Side-chain changes in a minibinder against a bacterial peptidase M15B domain-containing protein

Target sequence: MTRTTLAAWRAMRAAARNDSIELQLVSAYRSVAYQCDVIERKLAAGRSIDEILRVNAPPGHSEHHTGRALDLTSPGVEALTEAFETTDAFAWLSRRAEAFGFALSYPRDNPEGIDYEPWHWARHANPA

Starting design, an 81-residue minibinder: NDDNYDALYYIRMFEVKGEVYDAMIEKVDGKYSAYLEKLTDNNEWVEIPFKYKLDPDKAYSYDEIMAALDKIVAKAKKELQ

Predicted complex (target, then binder):
């Protein structure tokens, strides 16, 4: 994650802890080269490019390349699953994350055409 | 502009004896370094003494960075117990 995203994440994590919510960080920054490798492995395993792009951004298009995106979980659920939406942590994020500059990037029926990702929260970029 | 990043942070959270820590790998000006930070009772993050060797000039892959974070956490848990 970027320096500013680290500060915002730590502020949000501390606020959640004060509300008895434990936020856990699964992943953040991903390089374009790593994203290419992920897609190549899935193609080699026999998955179609269309299937892969429903759940993975194309290389260079992932919000994780910005250093502003966080994959989040909490105790008691499997990371990177839709089960995260049932947690008190997700309810907390839905009420509080905006105060720290974070928003849910891929709600149901998002315009990117990406499957629903309740774990994926990103800090808004400052406009140029 | 904070989105034109000079530094990237790769972080693994962990706890030992009720104390909260972040294992840190930092890339600044293309150079990698590893360190450990502890959350104080004042909600401040402070660097604590810790040694872990990274080659600062090596072009690490993402998987190599994640594996290094796991090794940092394992070493830190052993030292902090």
């Amino acid at each position: 994650m970027t320096r500013t995203t680290l500060a915002a994440w730590r502020a949000m994590r501390a606020a959640a802890r004060n509300d008895s919510i434990e936020l856990q960080l699964v992943s953040a920054y991903r390089s374009v080269a790593y994203q290419c490798d992920v897609i190549e492995r899935k193609l080699a395993a026999g998955r179609s490019i269309d299937e892969i792009l429903r759940v993975n951004a194309p290389p260079g298009h992932s919000e994780h390349h910005t250093g502003r995106a966080l994959d989040l979980t909490s105790p008691g659920v499997e990371a990177l699953t839709e089960a995260f939406e049932t947690t008190d942590a997700f309810a907390w994020l839905s009420r509080r994350a905006e105060a720290f500059g974070f928003a849910l990037s891929y709600p149901r029926d998002n315009p990117e055409g990406i499957d629903y990702e309740p774990w994926h929260w990103a800090r808004h970029a400052n406009p140029a | 502009n904070d989105d034109n990043y000079d530094a990237l942070y790769y972080i693994r959270m962990f706890e030992v004896k009720g104390e909260v820590y972040d294992a840190m790998i930092e890339k600044v000006d293309g150079k990698y370094s590893a360190y450990l930070e502890k959350l104080t009772d004042n909600n401040e993050w402070v660097e604590i003494p810790f040694k872990y060797k990274l080659d600062p000039d090596k072009a690490y892959s993402y998987d190599e960075i994640m594996a290094a974070l796991d090794k940092i956490v394992a070493k830190a848990k052993k030292e902090l117990q």

All structures and binding effects described here are computed, and none has been tested experimentally.

1. When p.Tyr62Arg is introduced, the complex is predicted to be weaker. Tyr62, in the binder's helix, packs against target Tyr34, whereas the arginine variant cannot be placed reliably. A positive charge may suit this aromatic surface poorly. The starting sequence remains the working design.

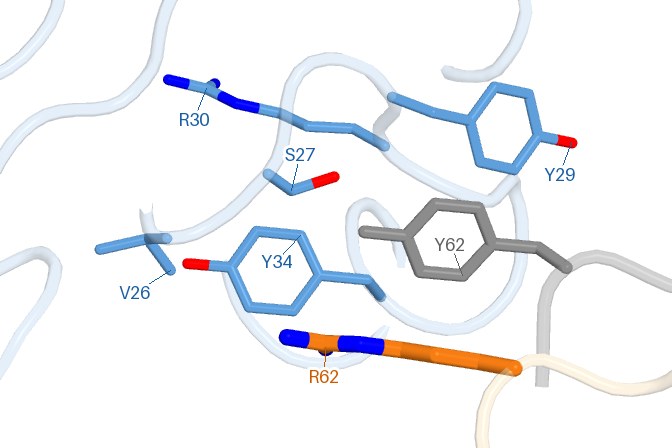
Close-up of p.Tyr62Arg, with the old side chain in gray, the new one in orange, and target residues including Tyr29, Arg30 and Tyr34 in blue. In every panel, a dashed line is a polar contact in that particular model; the description keeps to bonds found in a majority of the models.

2. For p.Trp45Leu with p.Tyr62Met, the computed effect on binding is strongly favorable. Leu45, in the binder's fourth strand, keeps tryptophan's packing against target Arg10. Met62 retains target Tyr34 and also reaches Arg30 and Ser31, while binder Met24 gains contact with target Leu6 and Arg10. Flexible nonpolar side chains may fit better than the rings, though neither change can be credited alone. Both enter the working design.

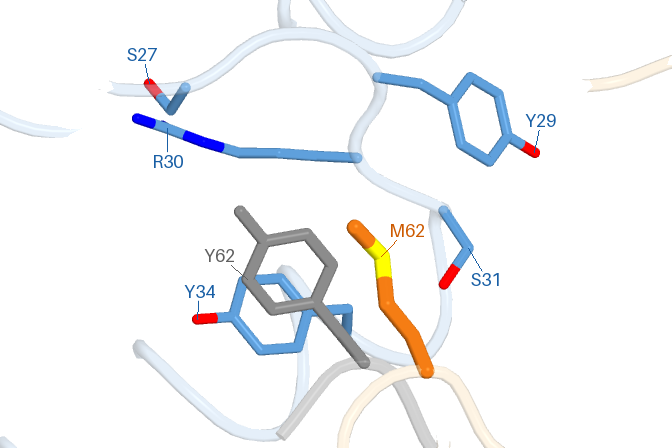
The p.Tyr62Met site with target Arg30, Ser31 and Tyr34.

3. With p.Met13Glu included, the binder is expected to track the working design closely. Met13, in the first strand, packs against target Arg13 and Gln24. Glutamate instead forms a salt bridge with target Arg13 and hydrogen bonds to Trp9 and the Leu25 backbone. Binder Leu39 and Thr40 lose contacts, possibly offsetting these gains. The change is not kept.

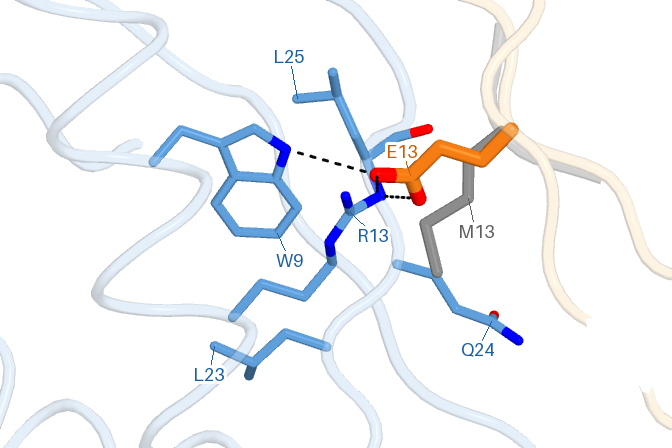
The p.Met13Glu site with target Trp9, Arg13, Gln24 and Leu25.

4. The variant carrying p.Tyr9Lys and p.Glu37Asp has much lower predicted affinity than the working design. Binder Tyr9 pairs its backbone with target Met1 and packs against Arg3 and Leu6, while binder Glu37 forms a salt bridge with target Arg10. The variant has no dependable binding geometry. Either lysine near an arginine or the shorter reach of aspartate could be responsible, and both are dropped.

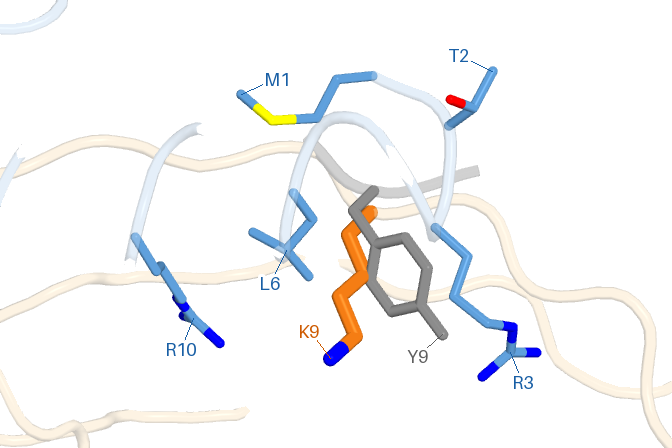
The p.Tyr9Lys change overlaid on the earlier pose, with target Met1, Arg3 and Leu6.

5. Benchmarked against the working design, p.Ile11Phe ranks far lower for predicted binding. Ile11, in the first strand, rests against target Met1 and Leu6, but the position of the phenylalanine variant is uncertain. Since both side chains are hydrophobic, the ring's size or shape is the likely problem. Ile11 stays.

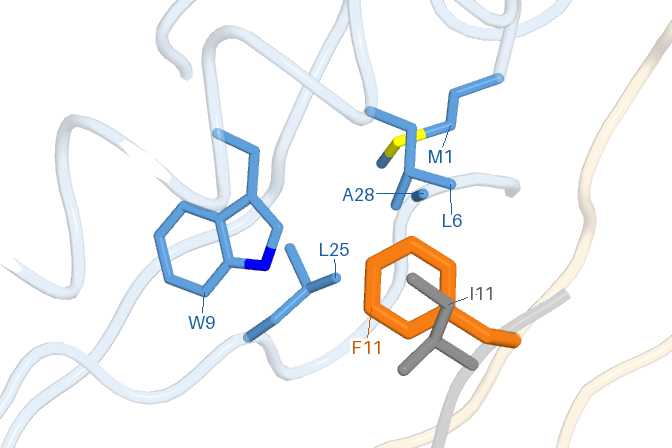
The p.Ile11Phe site with target Met1, Leu6 and Leu25.

6. When p.Asp63Arg is introduced, the modeled complex is tighter. Asp63, in the binder's helix, touches target Tyr34 and pairs with Arg41, but lies near the like charge of Asp37. Arginine removes that repulsion while placing its own charge near target Arg41, and binder Met66 gains packing against target Tyr34. The new packing may help, but the charges alone do not explain the gain. Arg63 is carried forward.

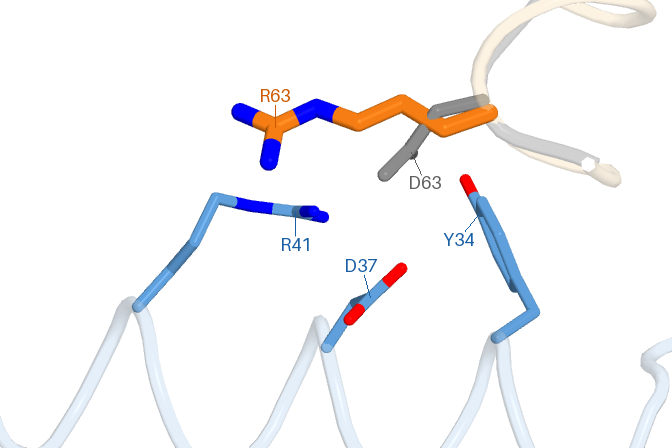
The p.Asp63Arg site with target Tyr34, Asp37 and Arg41.

7. For p.Met13Glu with p.Lys58Tyr, the computed effect is roughly neutral. Glu13 again trades methionine's packing for polar bonds to target Trp9, Arg13 and Leu25, and now also packs against Leu25. Binder position 58, in a loop, makes no lasting target contact with either side chain. Neither change is retained.

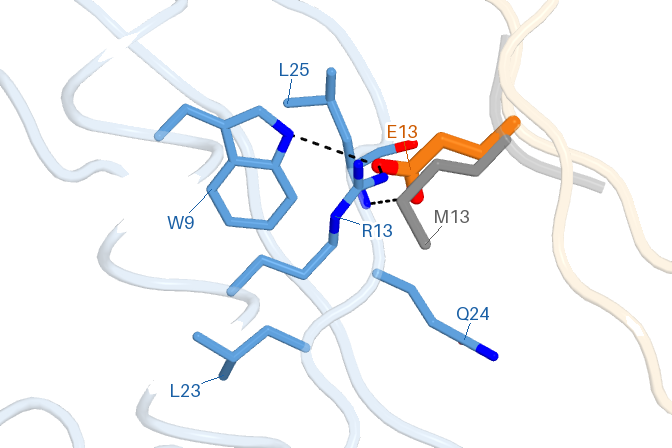
The p.Met13Glu change beside target Trp9, Arg13 and Leu25.

8. With p.Ile11Asp and p.Arg63Glu included, the binder is expected to fall far short of the working design. The variant cannot be positioned with confidence. Aspartate would put a charge where Ile11 meets nonpolar target Met1 and Leu25, and glutamate would return a negative charge to the vicinity of target Asp37. Their effects cannot be separated, and both are discarded.

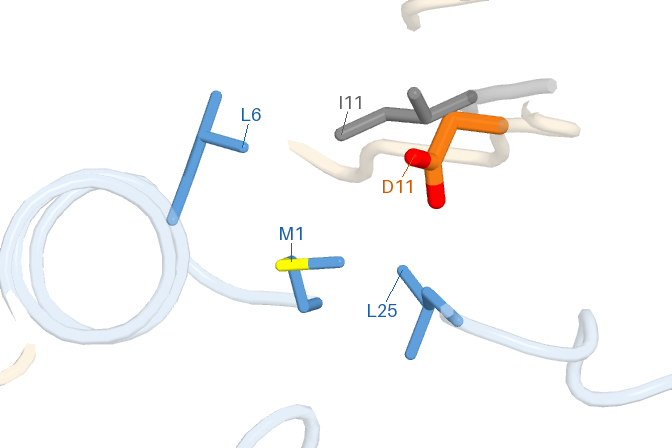
The p.Ile11Asp site with target Met1, Leu6 and Leu25.

9. The variant carrying p.Ala7Met and p.Met13Glu has higher predicted affinity than the working design. Ala7, in the first strand, only grazes the target's amino terminus, whereas methionine packs against target Arg3. Glu13 makes the same contacts as in variant 7, and binder Asp2 gains a backbone hydrogen bond with target Asn126. Because Glu13 was neutral earlier, the gain plausibly comes from Met7 or from the combination. Both join the working design.

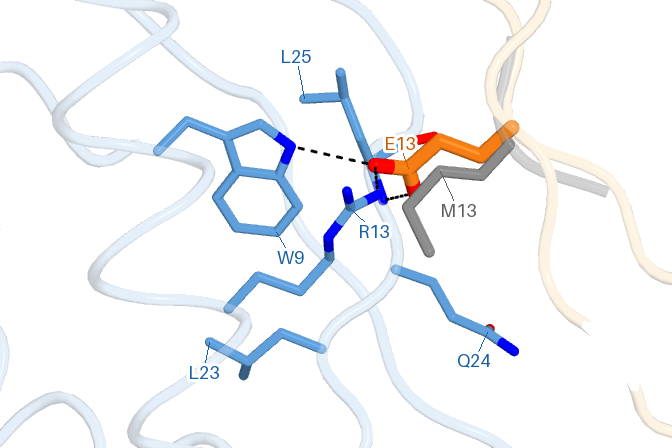
The p.Met13Glu site with target Trp9, Arg13 and Leu25.

10. Benchmarked against the working design, p.Leu39Gln with p.Asn43Met ranks far lower for predicted binding. Leu39, in the third strand, packs against target Arg13 and Arg17, while glutamine only brushes Arg17. Met43, in the fourth strand, keeps asparagine's packing but loses its hydrogen bonds to target Arg17, Asn18 and the Ala14 backbone. Either loss could loosen the hold on this target helix. Neither change is kept.

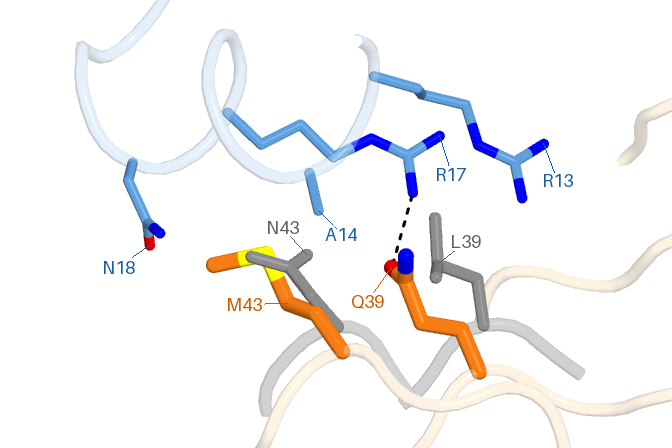
The p.Asn43Met and p.Leu39Gln sites with target Arg13, Ala14, Arg17 and Asn18.

11. When p.Leu39Lys and p.Arg63Lys are introduced, the complex is predicted to be much weaker. No reliable arrangement emerges. Lys39 would bring a positive charge to target Arg13 and Arg17, where leucine offers nonpolar packing. Lys63 preserves charge but may not reproduce the salt bridge that Arg63 now makes with target Asp37. The working design is unchanged.

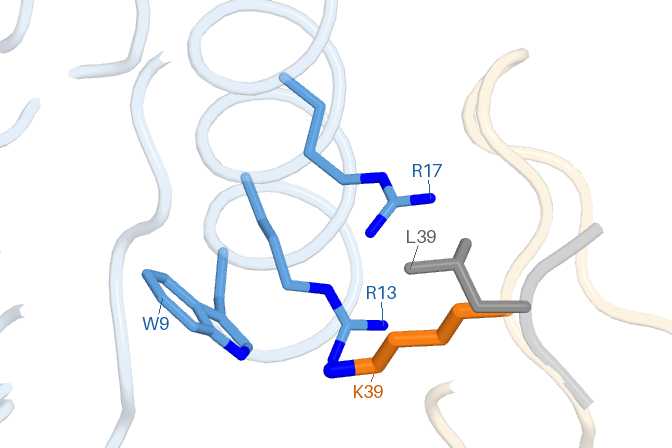
The p.Leu39Lys change overlaid on the earlier pose, with target Trp9, Arg13 and Arg17.

12. For p.Asp3Lys with p.Glu13Met, the computed effect is unfavorable. Asp3, in the binder's amino-terminal loop, hydrogen-bonds to target Thr2 and forms salt bridges with Arg68 and Arg123. Lysine holds no stable contact, and neighboring binder Asp2 loses hydrogen bonds. Met13 returns to packing against target Arg13 and Gln24. The charge reversal is the likelier cause, since methionine and glutamate were comparable at position 13 earlier. Both are dropped.

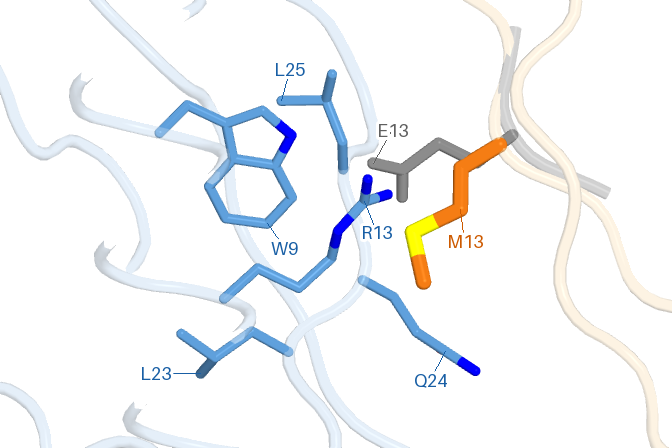
The p.Glu13Met site with target Trp9, Arg13, Gln24 and Leu25.

13. With p.Tyr10Leu included, the binder is expected to underperform the working design by a wide margin. Tyr10, in the first strand, packs against target Tyr29, and leucine fails to sustain this contact. Binder Met66 also loses target Tyr34. This single change suggests that an aromatic ring is important here, and Tyr10 stays.

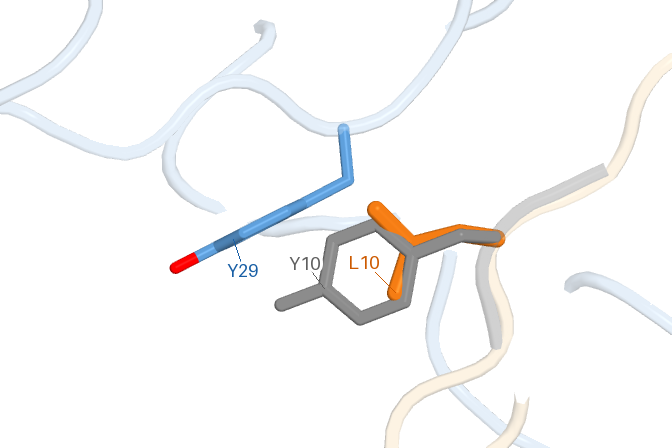
The p.Tyr10Leu site with target Tyr29.

14. The variant carrying p.Glu13Ala and p.Leu39Ile has sharply reduced predicted affinity. Alanine gives up all of glutamate's polar bonds and scarcely reaches target Leu25, and binder Asp22 loses its salt bridge to target Arg10. Ile39 keeps leucine's contacts with target Arg13 and Arg17. The space left by alanine is therefore the more evident cause, although isoleucine may contribute. Neither is kept.

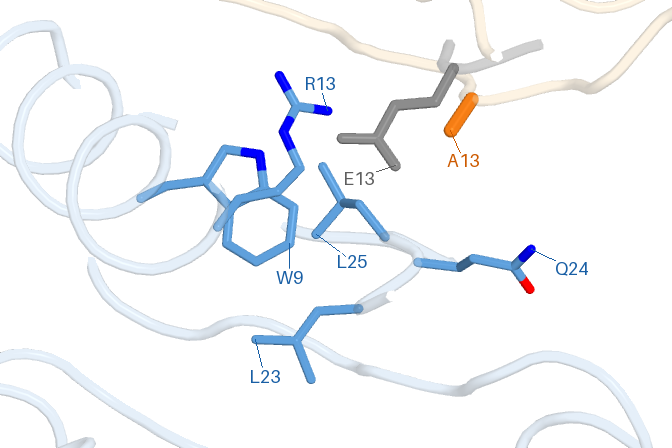
The p.Glu13Ala site with target Trp9, Arg13 and Leu25.

15. Benchmarked against the working design, p.Leu8Trp with p.Leu45Asp ranks far lower for predicted binding. Trp8, in the first strand, adds target Met1 and Gly67 to leucine's contacts with Thr2 and Tyr29. Asp45 adds salt bridges to target Arg10 and Arg13. Binder Asp2, however, loses its hold on target Asn126. The local gains do not explain the result, which may reflect crowding or the cost of burying a charge. Both changes are discarded.

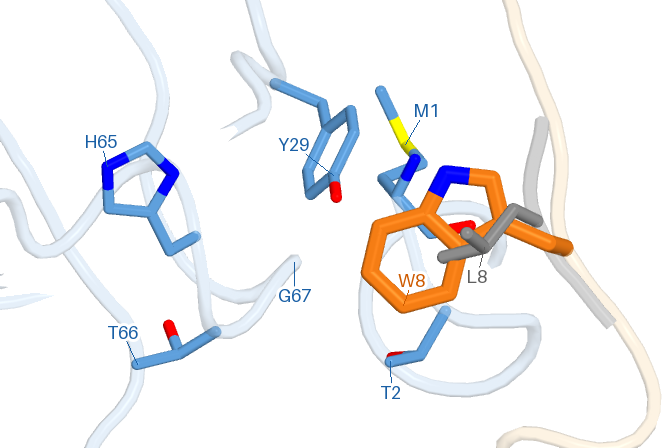
The p.Leu8Trp site with target Met1, Thr2, Tyr29 and Gly67.

16. When p.Asp3Asn and p.Met7Gly are introduced, the modeled complex is much weaker. Asparagine resembles aspartate in shape but lacks the charge for salt bridges to target Arg68 and Arg123, and it forms no persistent contact. Glycine gives up the packing against target Arg3 and may destabilize the binder's first strand. Binder Asp2 again loses target Asn126. The pair is not retained.

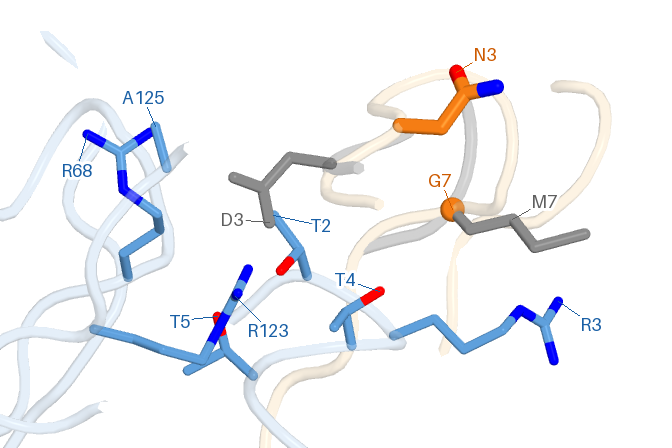
The p.Asp3Asn and p.Met7Gly sites with target Thr2, Arg3, Arg68 and Arg123.

17. For p.Val20Gln, the computed effect is approximately neutral. Both side chains, in the binder's second strand, make only glancing contact with target Arg17, consistent with a tolerant position at the edge of the interface. Val20 stays.

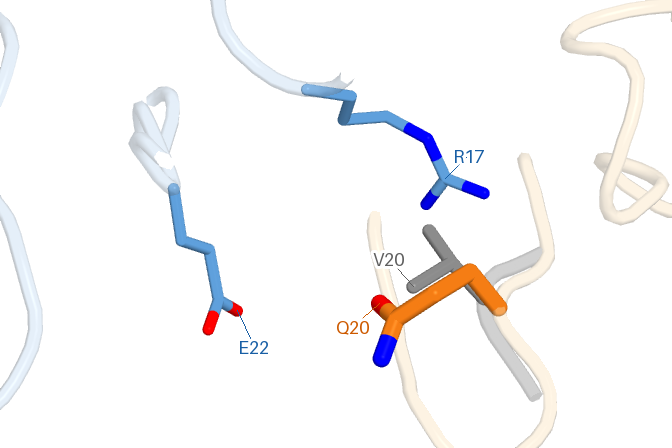
The p.Val20Gln site with target Arg17 and Glu22.

18. With p.Glu13Lys and p.Leu45Val included, the binder is expected to trail the working design considerably. Its placement on the target becomes uncertain. Lysine would replace the salt bridge to target Arg13 with repulsion, and the shorter valine may not reach target Arg10 as leucine does. Neither change is carried forward.

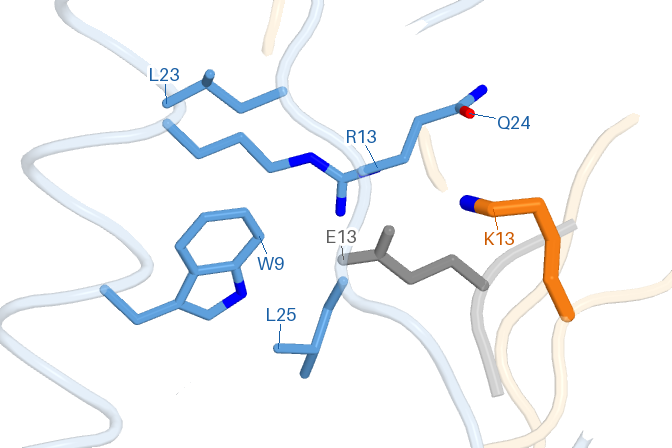
The p.Glu13Lys site with target Trp9, Arg13 and Leu25.

19. The variant carrying p.Asn1Tyr and p.Asp3Trp has much lower predicted affinity than the working design. Tyr1 loses asparagine's contact with target Ala125. Trp3 packs there instead, but forfeits the salt bridges to target Arg68 and Arg123, and binder Asp2 also loses its bonds to target Arg123 and Asn126. Aromatic bulk appears to be a poor substitute for negative charge in this loop. Both changes are dropped.

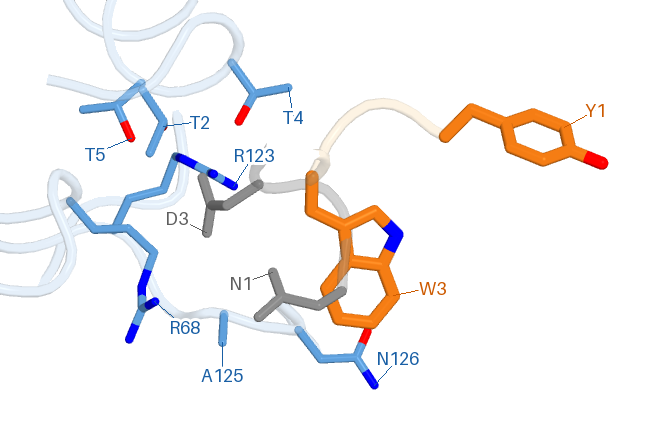
The p.Asp3Trp and p.Asn1Tyr sites with target Arg68, Arg123, Ala125 and Asn126.

The best design overall is variant 9, which carries p.Ala7Met, p.Met13Glu, p.Trp45Leu, p.Tyr62Met and p.Asp63Arg. It is predicted to bind far better than the starting design, and its interface is modeled with confidence.

Final design: NDDNYDMLYYIREFEVKGEVYDAMIEKVDGKYSAYLEKLTDNNELVEIPFKYKLDPDKAYSMREIMAALDKIVAKAKKELQ

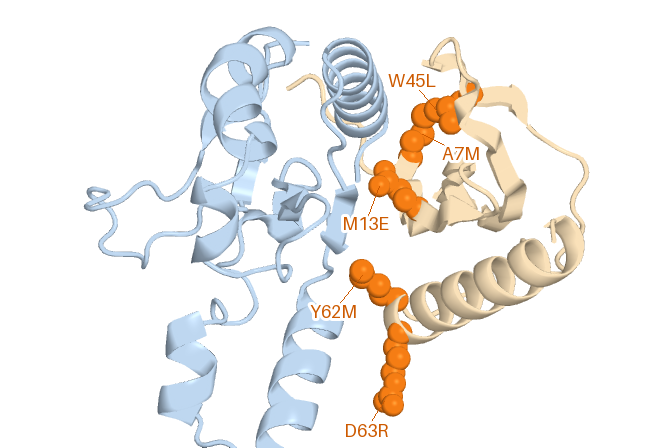
The whole final complex, with the target in pale blue, the binder in pale orange and side chains that differ from the start as orange spheres.

The predictions favor a binder that meets this arginine-rich target with well-placed acidic side chains and closely fitted nonpolar ones. Binder Asp2 and Asp3 engage target Arg123, with Asp3 also reaching Arg68, and every variant replacing Asp3 fares worse, though always alongside another change. Binder Asp22 and Glu37 pair with target Arg10. Binder position 13 appears to need a long side chain without positive charge, either glutamate or methionine.

In the first strand, the models favor Met7 against target Arg3, Tyr9 beside the target's amino terminus, Tyr10 against target Tyr29, and Ile11 against target Met1 and Leu6. Single changes at binder positions 10 and 11 give the clearest evidence that hydrophobicity is insufficient without the appropriate shape. Along the target helix spanning Arg10 to Asn18, the favored design uses binder Leu39 and Leu45 for packing and Asn43 for hydrogen bonds. In the binder's own helix, Met62 and Met66 cover target Tyr34, and Arg63 pairs with target Asp37.

The predictions argue against positive charge at binder position 62 and, less directly, at positions 3, 9, 13 and 39. They also disfavor a ring at position 11 and loss of the ring at position 10. Extra contacts alone are an unreliable guide, since added salt bridges accompany neutral and weaker predicted binding as well as stronger.